# Nanobody edits against a SnoaL-like protein from Geodermatophilus

Target, the SnoaL-like protein: MTVSEQHDPVAAYGAAWLATDEQDRRALLARAWAPDGVYCDPLDLVTGREALAAHIAATQASLAGGRVEVTGEPTRHHDSALFHWRITDASGATVLTGLDVVQFDDAGRIRRLTGFFDDAPAAS

Starting nanobody (both chains numbered sequentially): QVQLQESGGGLVQAGGSLRLSCAASGSISSKGMWGWYRQAPGKQREFVAISPLDRRRIAGSVKGRFTISRDNAKNTVYLQMNSLEPEDTAVYYCNVLPSSEVYWGQGTQVTVSA

The predicted pose of the binder on its target:
Amino acid sequence: MTVSEQHDPVAAYGAAWLATDEQDRRALLARAWAPDGVYCDPLDLVTGREALAAHIAATQASLAGGRVEVTGEPTRHHDSALFHWRITDASGATVLTGLDVVQFDDAGRIRRLTGFFDDAPAAS
Amino acid sequence: QVQLQESGGGLVQAGGSLRLSCAASGSISSKGMWGWYRQAPGKQREFVAISPLDRRRIAGSVKGRFTISRDNAKNTVYLQMNSLEPEDTAVYYCNVLPSSEVYWGQGTQVTVSA
Repeated sequence: MTVSEQHDPVAAYGAAWLATDEQDRRALLARAWAPDGVYCDPLDLVTGREALAAHIAATQASLAGGRVEVTGEPTRHHDSALFHWRITDASGATVLTGLDVVQFDDAGRIRRLTGFFDDAPAAS
Repeated sequence: QVQLQESGGGLVQAGGSLRLSCAASGSISSKGMWGWYRQAPGKQREFVAISPLDRRRIAGSVKGRFTISRDNAKNTVYLQMNSLEPEDTAVYYCNVLPSSEVYWGQGTQVTVSA
């Protein structure tokens, strides 16, 4: 991860999902996330940096050494961006993929994230 | 506070079937993500199946042989394992992520003899 990537709010957000040190994660979220920013995915709705940091840590723990990574290049226009992500377990096997749509505040931080899971229907 | 208890493990011959259960006590959001993971000796814990909401995702190595299901009224998730092979031998763990805290079971041993 280069320094210029950590200055980009999406890159800093992605780095927070890779961080294992809580101080590092909080520093990355302070750069990426609005103080009252809302994280919303199909499973949960979380408000603020502290709650998001806890959510990230719990998700990492559920993956038992797995990773959550932003994949590809974000698409951005006006105050919005879309990016894809992948969750892998400790062996590198894909657990889940999806995409997030984010909206930025005037300081360029994420004020709202709405996530969606990619889905592979059962053999039907 | 949530506690998980796995059951249904044991010794089975290759080609056989087992059904694992994982029951949760305490309050769980109906929106939680349930999962099954396994860990063979000397290996990393690996993904087997997840059920986010009413959906499911099965690891490629067991696709077509294993099925995950859940009974929300009983706060229980199941792993049906068919056509078992010796390489499926492992401790199987369930977890649930209802929000910002993950809960793990203590694991149940599955041993598949040749």

All structures and binding effects described here were computed, and none was measured.

## R55I and S100R

The mutant combining R55I in CDR2 with S100R in CDR3 was expected to be a stronger binder than the starting design. Binder position 55 traded a salt bridge to target D119 for nonpolar contact with target F117. The longer R100 kept serine's contacts with target A54 and H55 and also reached V46, while binder L97 gained contact with target S62. Added burial may have outweighed the lost salt bridge, though neither edit could be credited alone. This mutant became the parent, the base for further edits.

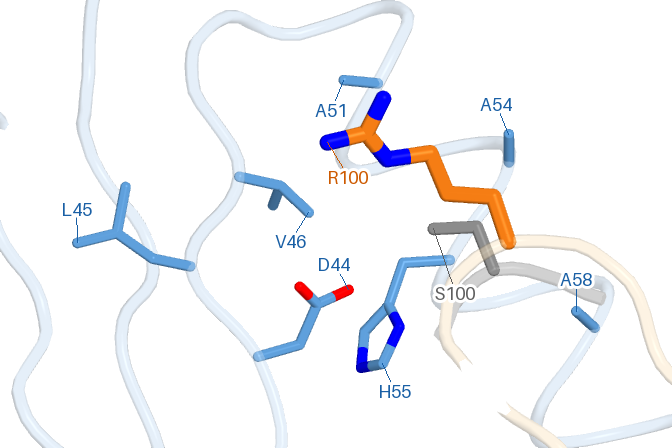
S100R near target V46, A54 and H55, with the old side chain gray, the new one orange and target residues blue. These views use one predicted model apiece and draw its polar contacts as dashes; only those that persist from model to model count as bonds in the text.

## P52L and S99T

Together, P52L in CDR2 and S99T in CDR3 were expected to reduce affinity sharply. L52 met target L43 and F117 just as proline had, and binder I55 picked up target D119. T99, however, only grazed target D44 and H55, where S99 had made hydrogen bonds. Either those lost bonds or the loss of proline's rigidity could have been responsible. The parent was kept.

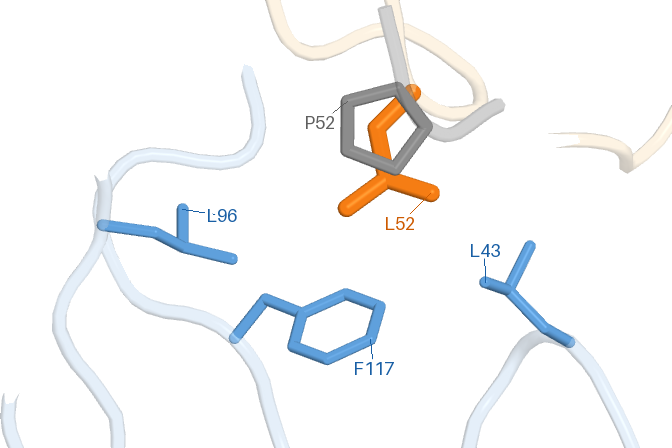
P52L beside target L43, L96 and F117.

## R56L

With R56L in CDR2, the nanobody was expected to be a much weaker binder, and the edit was dropped. R56 had made no consistent contact with the target, yet the mutant could not be placed reliably. The contacts did not explain this result.

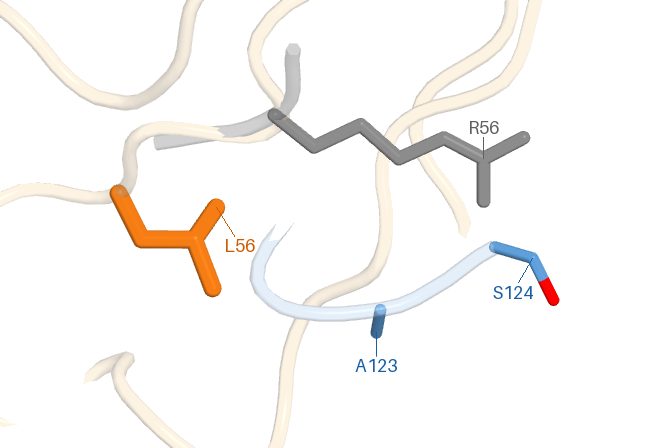
R56L overlaid on the parent's pose, near target A123 and S124.

## K31R

K31R in CDR1 was expected to enhance affinity. Lysine had only brushed target P42 and L43, whereas arginine hydrogen-bonded to the P42 backbone and lay against L43. The charge was unchanged, so the benefit probably came from the flat guanidinium group, which can donate to a carbonyl while resting on a nonpolar surface. R31 joined I55 and R100 in the parent.

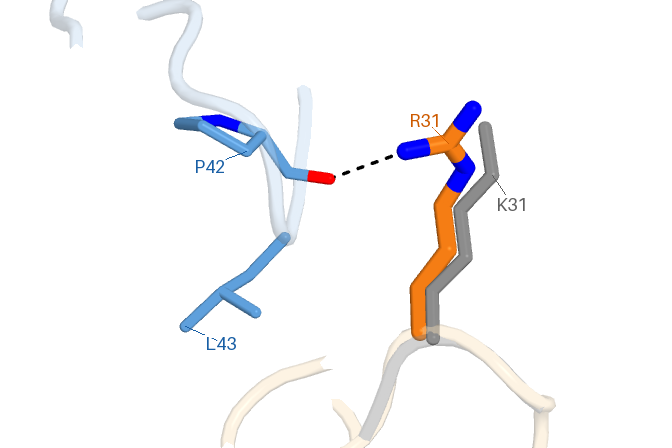
K31R beside target P42 and L43.

## V102A

A large drop in affinity was expected from V102A in CDR3. Valine had rested against A61 and S62 on a target helix, and with alanine the complex had no dependable pose. The branched side chain may have been needed to cover that patch or support the loop, and V102 stayed.

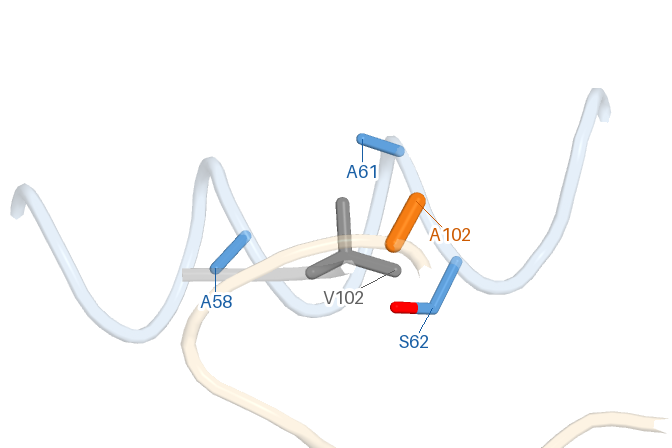
V102A near target A58, A61 and S62.

## S99N and R100S

The CDR3 mutant carrying S99N and R100S was expected to be a stronger binder. N99 gave up serine's hydrogen bonds to target D44 and H55 and made only marginal contact with D44. Back at its starting identity, S100 both touched and hydrogen-bonded to target H55, which R100 had merely touched. A short polar residue may have suited the histidine better, but the edits were not separated. The new parent differed from the start by K31R, R55I and S99N.

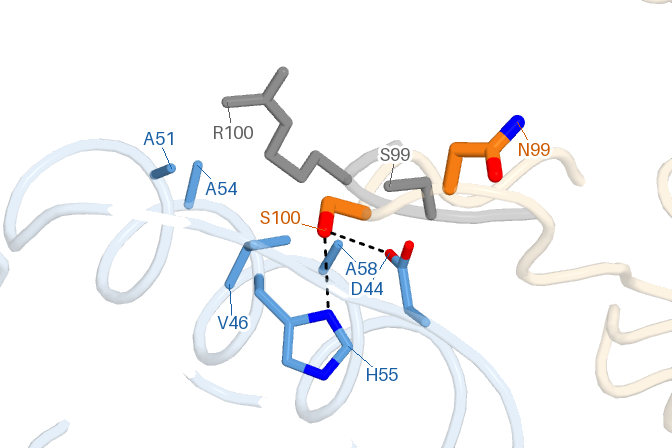
S99N and R100S near target D44, A54 and H55.

## G32M and N95A

Pairing G32M in CDR1 with N95A in CDR3 was expected to give a far weaker binder. G32 had no steady contact, while binder N95 had hydrogen-bonded to the backbone of target S62. Alanine's side chain cannot make that bond, and replacing glycine restricts a loop's backbone. Either could explain why no reliable pose emerged, and neither edit was kept.

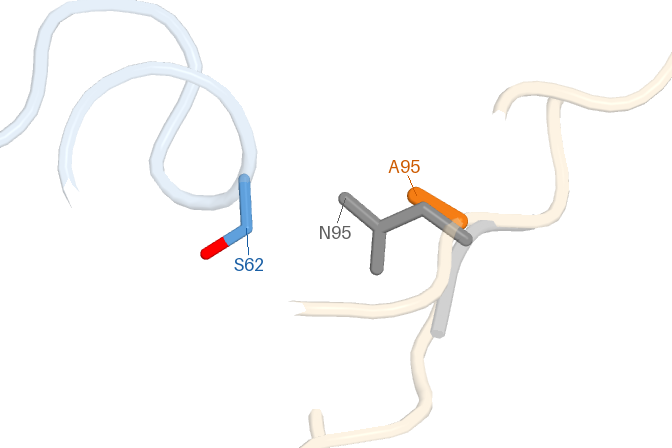
N95A overlaid on the parent's pose, beside target S62.

## N99D

N99D was expected to reduce affinity greatly. It replaced a neutral amide at the edge of target D44 with a carboxylate close to that acid, which probably caused repulsion. Binder R57 also lost its hydrogen bond to the backbone of target D119. The parent retained N99.

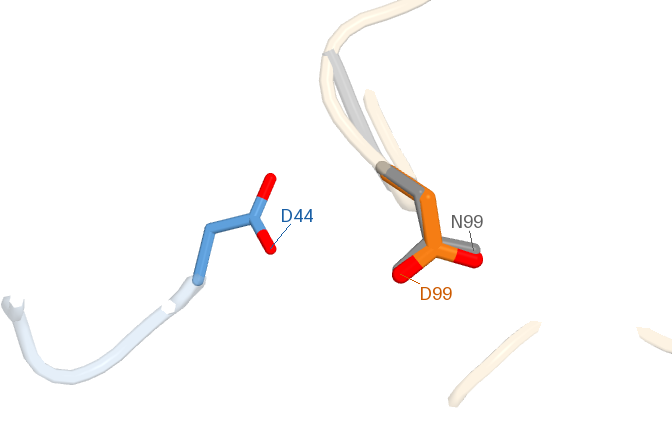
N99D beside target D44.

## R31S

The R31S mutant was expected to be a much weaker binder and was set aside. Serine still touched target L43 but lost the hydrogen bond to the P42 backbone. Together with the lysine result, this suggested that arginine's reach and bonding geometry mattered more than charge or contact with L43 alone.

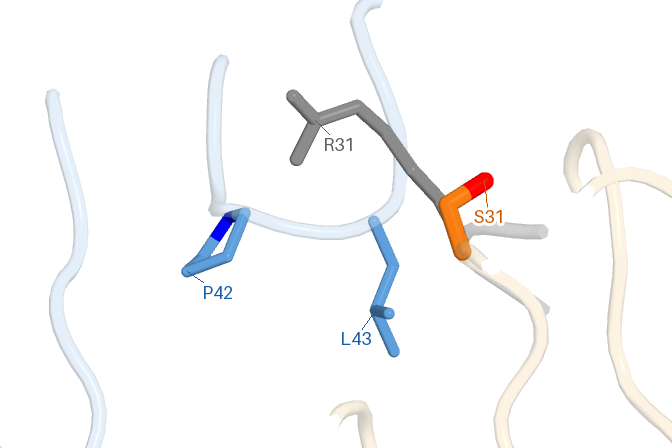
R31S beside target P42 and L43.

## N99Y

Affinity was expected to fall steeply with N99Y. Despite its size, tyrosine only skimmed target D44, as asparagine had. Binder M33 gained contact with target L43, but binder R57 again lost its bond to the target D119 backbone. The ring may have shifted the pose without adding useful surface, and N99 remained.

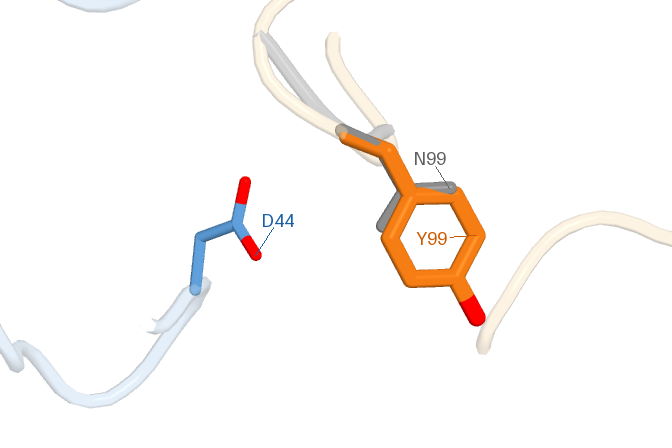
N99Y beside target D44.

## R57Y

R57Y in CDR2 was expected to make a far weaker binder. Arginine had hydrogen-bonded to the backbones of target V95 and D119 while lying across V95, L96 and P121. Tyrosine preserved only the nonpolar contacts with V95 and L96. The site appeared to need a long, positive side chain able to reach D119, so R57 was kept.

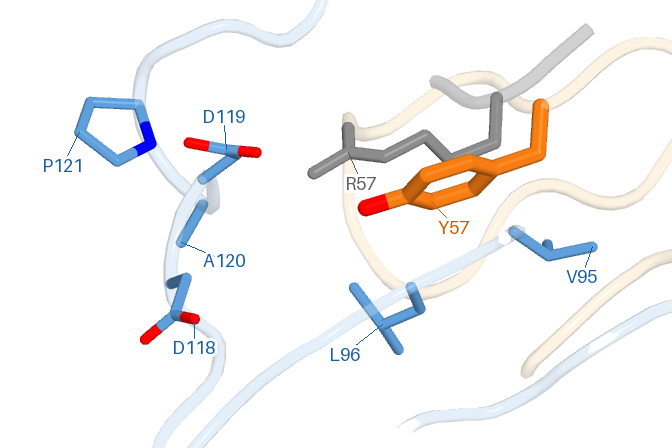
R57Y near target V95, L96, D119 and P121.

## P52A and R57S

The double mutant P52A and R57S was expected to be a weaker binder. A52 held on to target L43 but lost F117. S57 kept a hydrogen bond to the target V95 backbone and none of arginine's other contacts. New contacts from binder M33 to target L43 and binder R45 to target A64 apparently did not compensate. The cost could not be divided between the edits, and both were discarded.

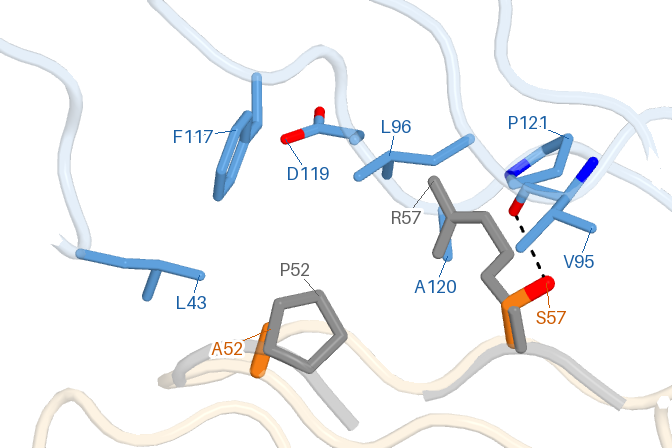
P52A and R57S near target L43, V95, F117 and D119.

## I55L

I55L was expected to leave affinity about the same. Leucine kept the contact with target F117 and added P121, while binder R57 lost its bond to the target D119 backbone. These changes may have offset each other, and either aliphatic residue seemed acceptable. The parent kept I55.

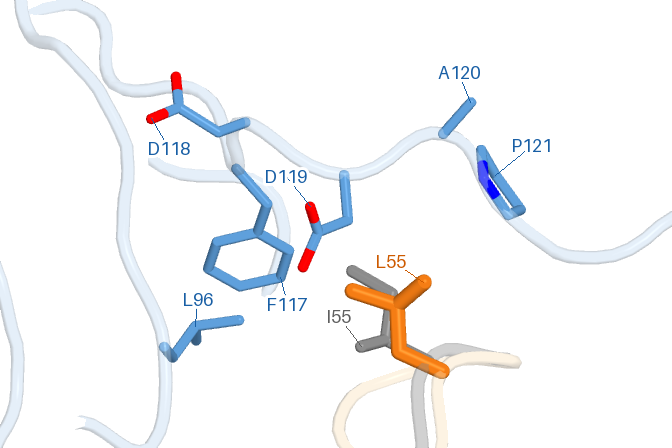
I55L near target F117, D119 and P121.

## P52V

On its own, P52V was expected to reduce affinity severely, and it was not adopted. Valine touched target F117 but no longer L43. Binder M33 gained target L43 and binder I55 gained target L96, but binder R57 lost its hold on target V95 and L96. This rearrangement suggested that proline shaped CDR2 and positioned its neighbors, which may also explain why the earlier leucine and alanine mutants fared poorly.

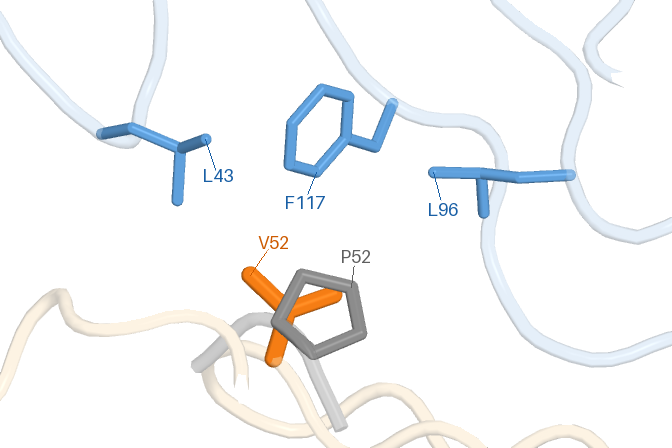
P52V beside target L43, L96 and F117.

## R57K

Little change in affinity was expected from R57K. Lysine lacked arginine's backbone hydrogen bonds and its contact with target P121, but it still lay along target V95 and L96 and formed a salt bridge with D119. Unlike tyrosine and serine, it offered both length and positive charge, which seemed sufficient. R57 stayed in the parent.

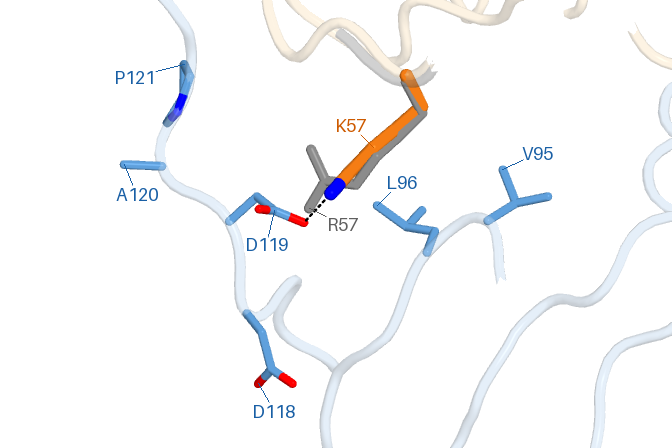
R57K near target V95, L96 and D119.

## N95L and V102L

Combining N95L and V102L in CDR3 was expected to yield a much weaker binder. Both original residues had engaged target S62, N95 through a backbone hydrogen bond and V102 through close contact. The mutant had no trustworthy pose. Losing the amide or crowding the helix could each have been the cause, and the parent was unchanged.

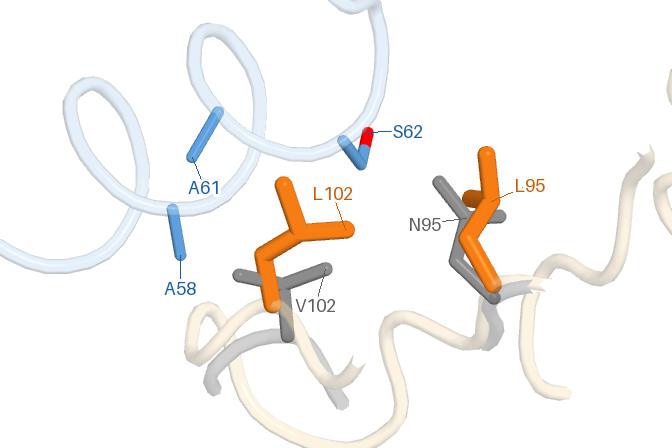
N95L and V102L overlaid on the parent's pose, near target A58, A61 and S62.

## P52K and L97N

P52K with L97N was expected to reduce affinity heavily. Binder P52 had contacted target L43 and F117, and binder L97, in CDR3, had covered target A58 and T59. The mutant could not be placed with confidence, plausibly because polar groups now faced two largely nonpolar patches. The individual effects were unresolved, and neither edit was carried forward.

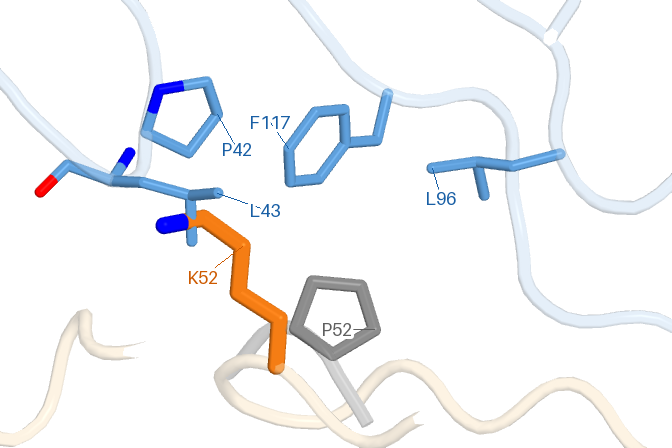
P52K overlaid on the parent's pose, near target L43 and F117.

## R31M and I50R

The mutant with R31M in CDR1 and I50R in CDR2 was expected to be a far weaker binder. Methionine could not replace arginine's hydrogen bond to the target P42 backbone, and R50 put a bulky charge where isoleucine had rested against target V95. No reliable pose was found, and either edit might have been enough. The parent was retained.

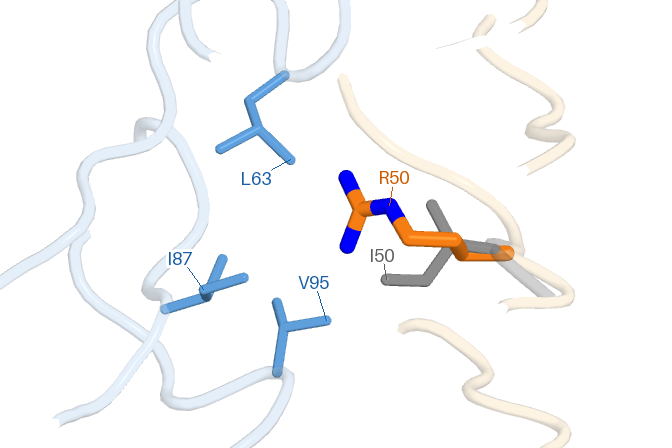
I50R overlaid on the parent's pose, near target L63, I87 and V95.

## The design with K31R, R55I and S99N

The best design overall carried K31R, R55I and S99N. It had a confidently modelled interface and was expected to be a much stronger binder than the start.

Final sequence: QVQLQESGGGLVQAGGSLRLSCAASGSISSRGMWGWYRQAPGKQREFVAISPLDIRRIAGSVKGRFTISRDNAKNTVYLQMNSLEPEDTAVYYCNVLPNSEVYWGQGTQVTVSA

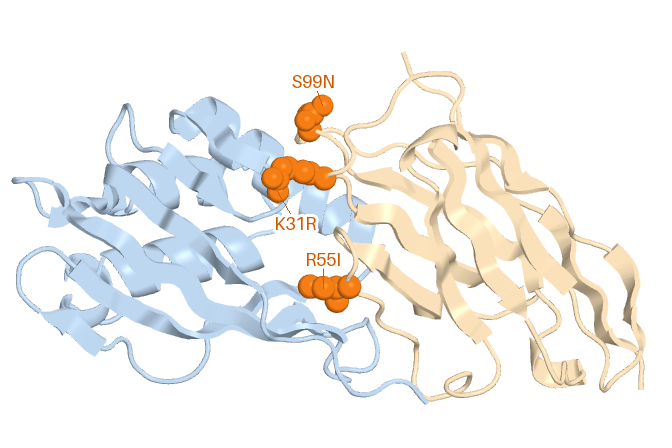
The final complex, with the target pale blue, the binder pale orange and side chains that differ from the start as orange spheres.

## What the predictions favored

Around target P42, L43 and F117, the predictions favored arginine at binder position 31 to bond with the backbone, proline at 52, and isoleucine or leucine at 55. Binder L53 also touched target P42. Toward target V95, L96 and D119, they favored arginine or lysine at 57, with nonpolar F47 and I50 covering V95.

Along the target helix from H55 to S62, the favored binder residues were S100 for hydrogen bonding to H55, L97 over A58 and T59, and N95 and V102 at S62. Support for the first three came only from paired edits. Framework Y37 and W104, never varied, engaged target S62 and A64. Beside target D44, a small neutral residue such as asparagine suited binder position 99.

The predictions disfavored an acid or an aromatic ring at binder position 99, tyrosine at 57, shortening R31 or V102, and every tested replacement of P52. They also disfavored R56L, so a residue without visible contacts was not necessarily free to change.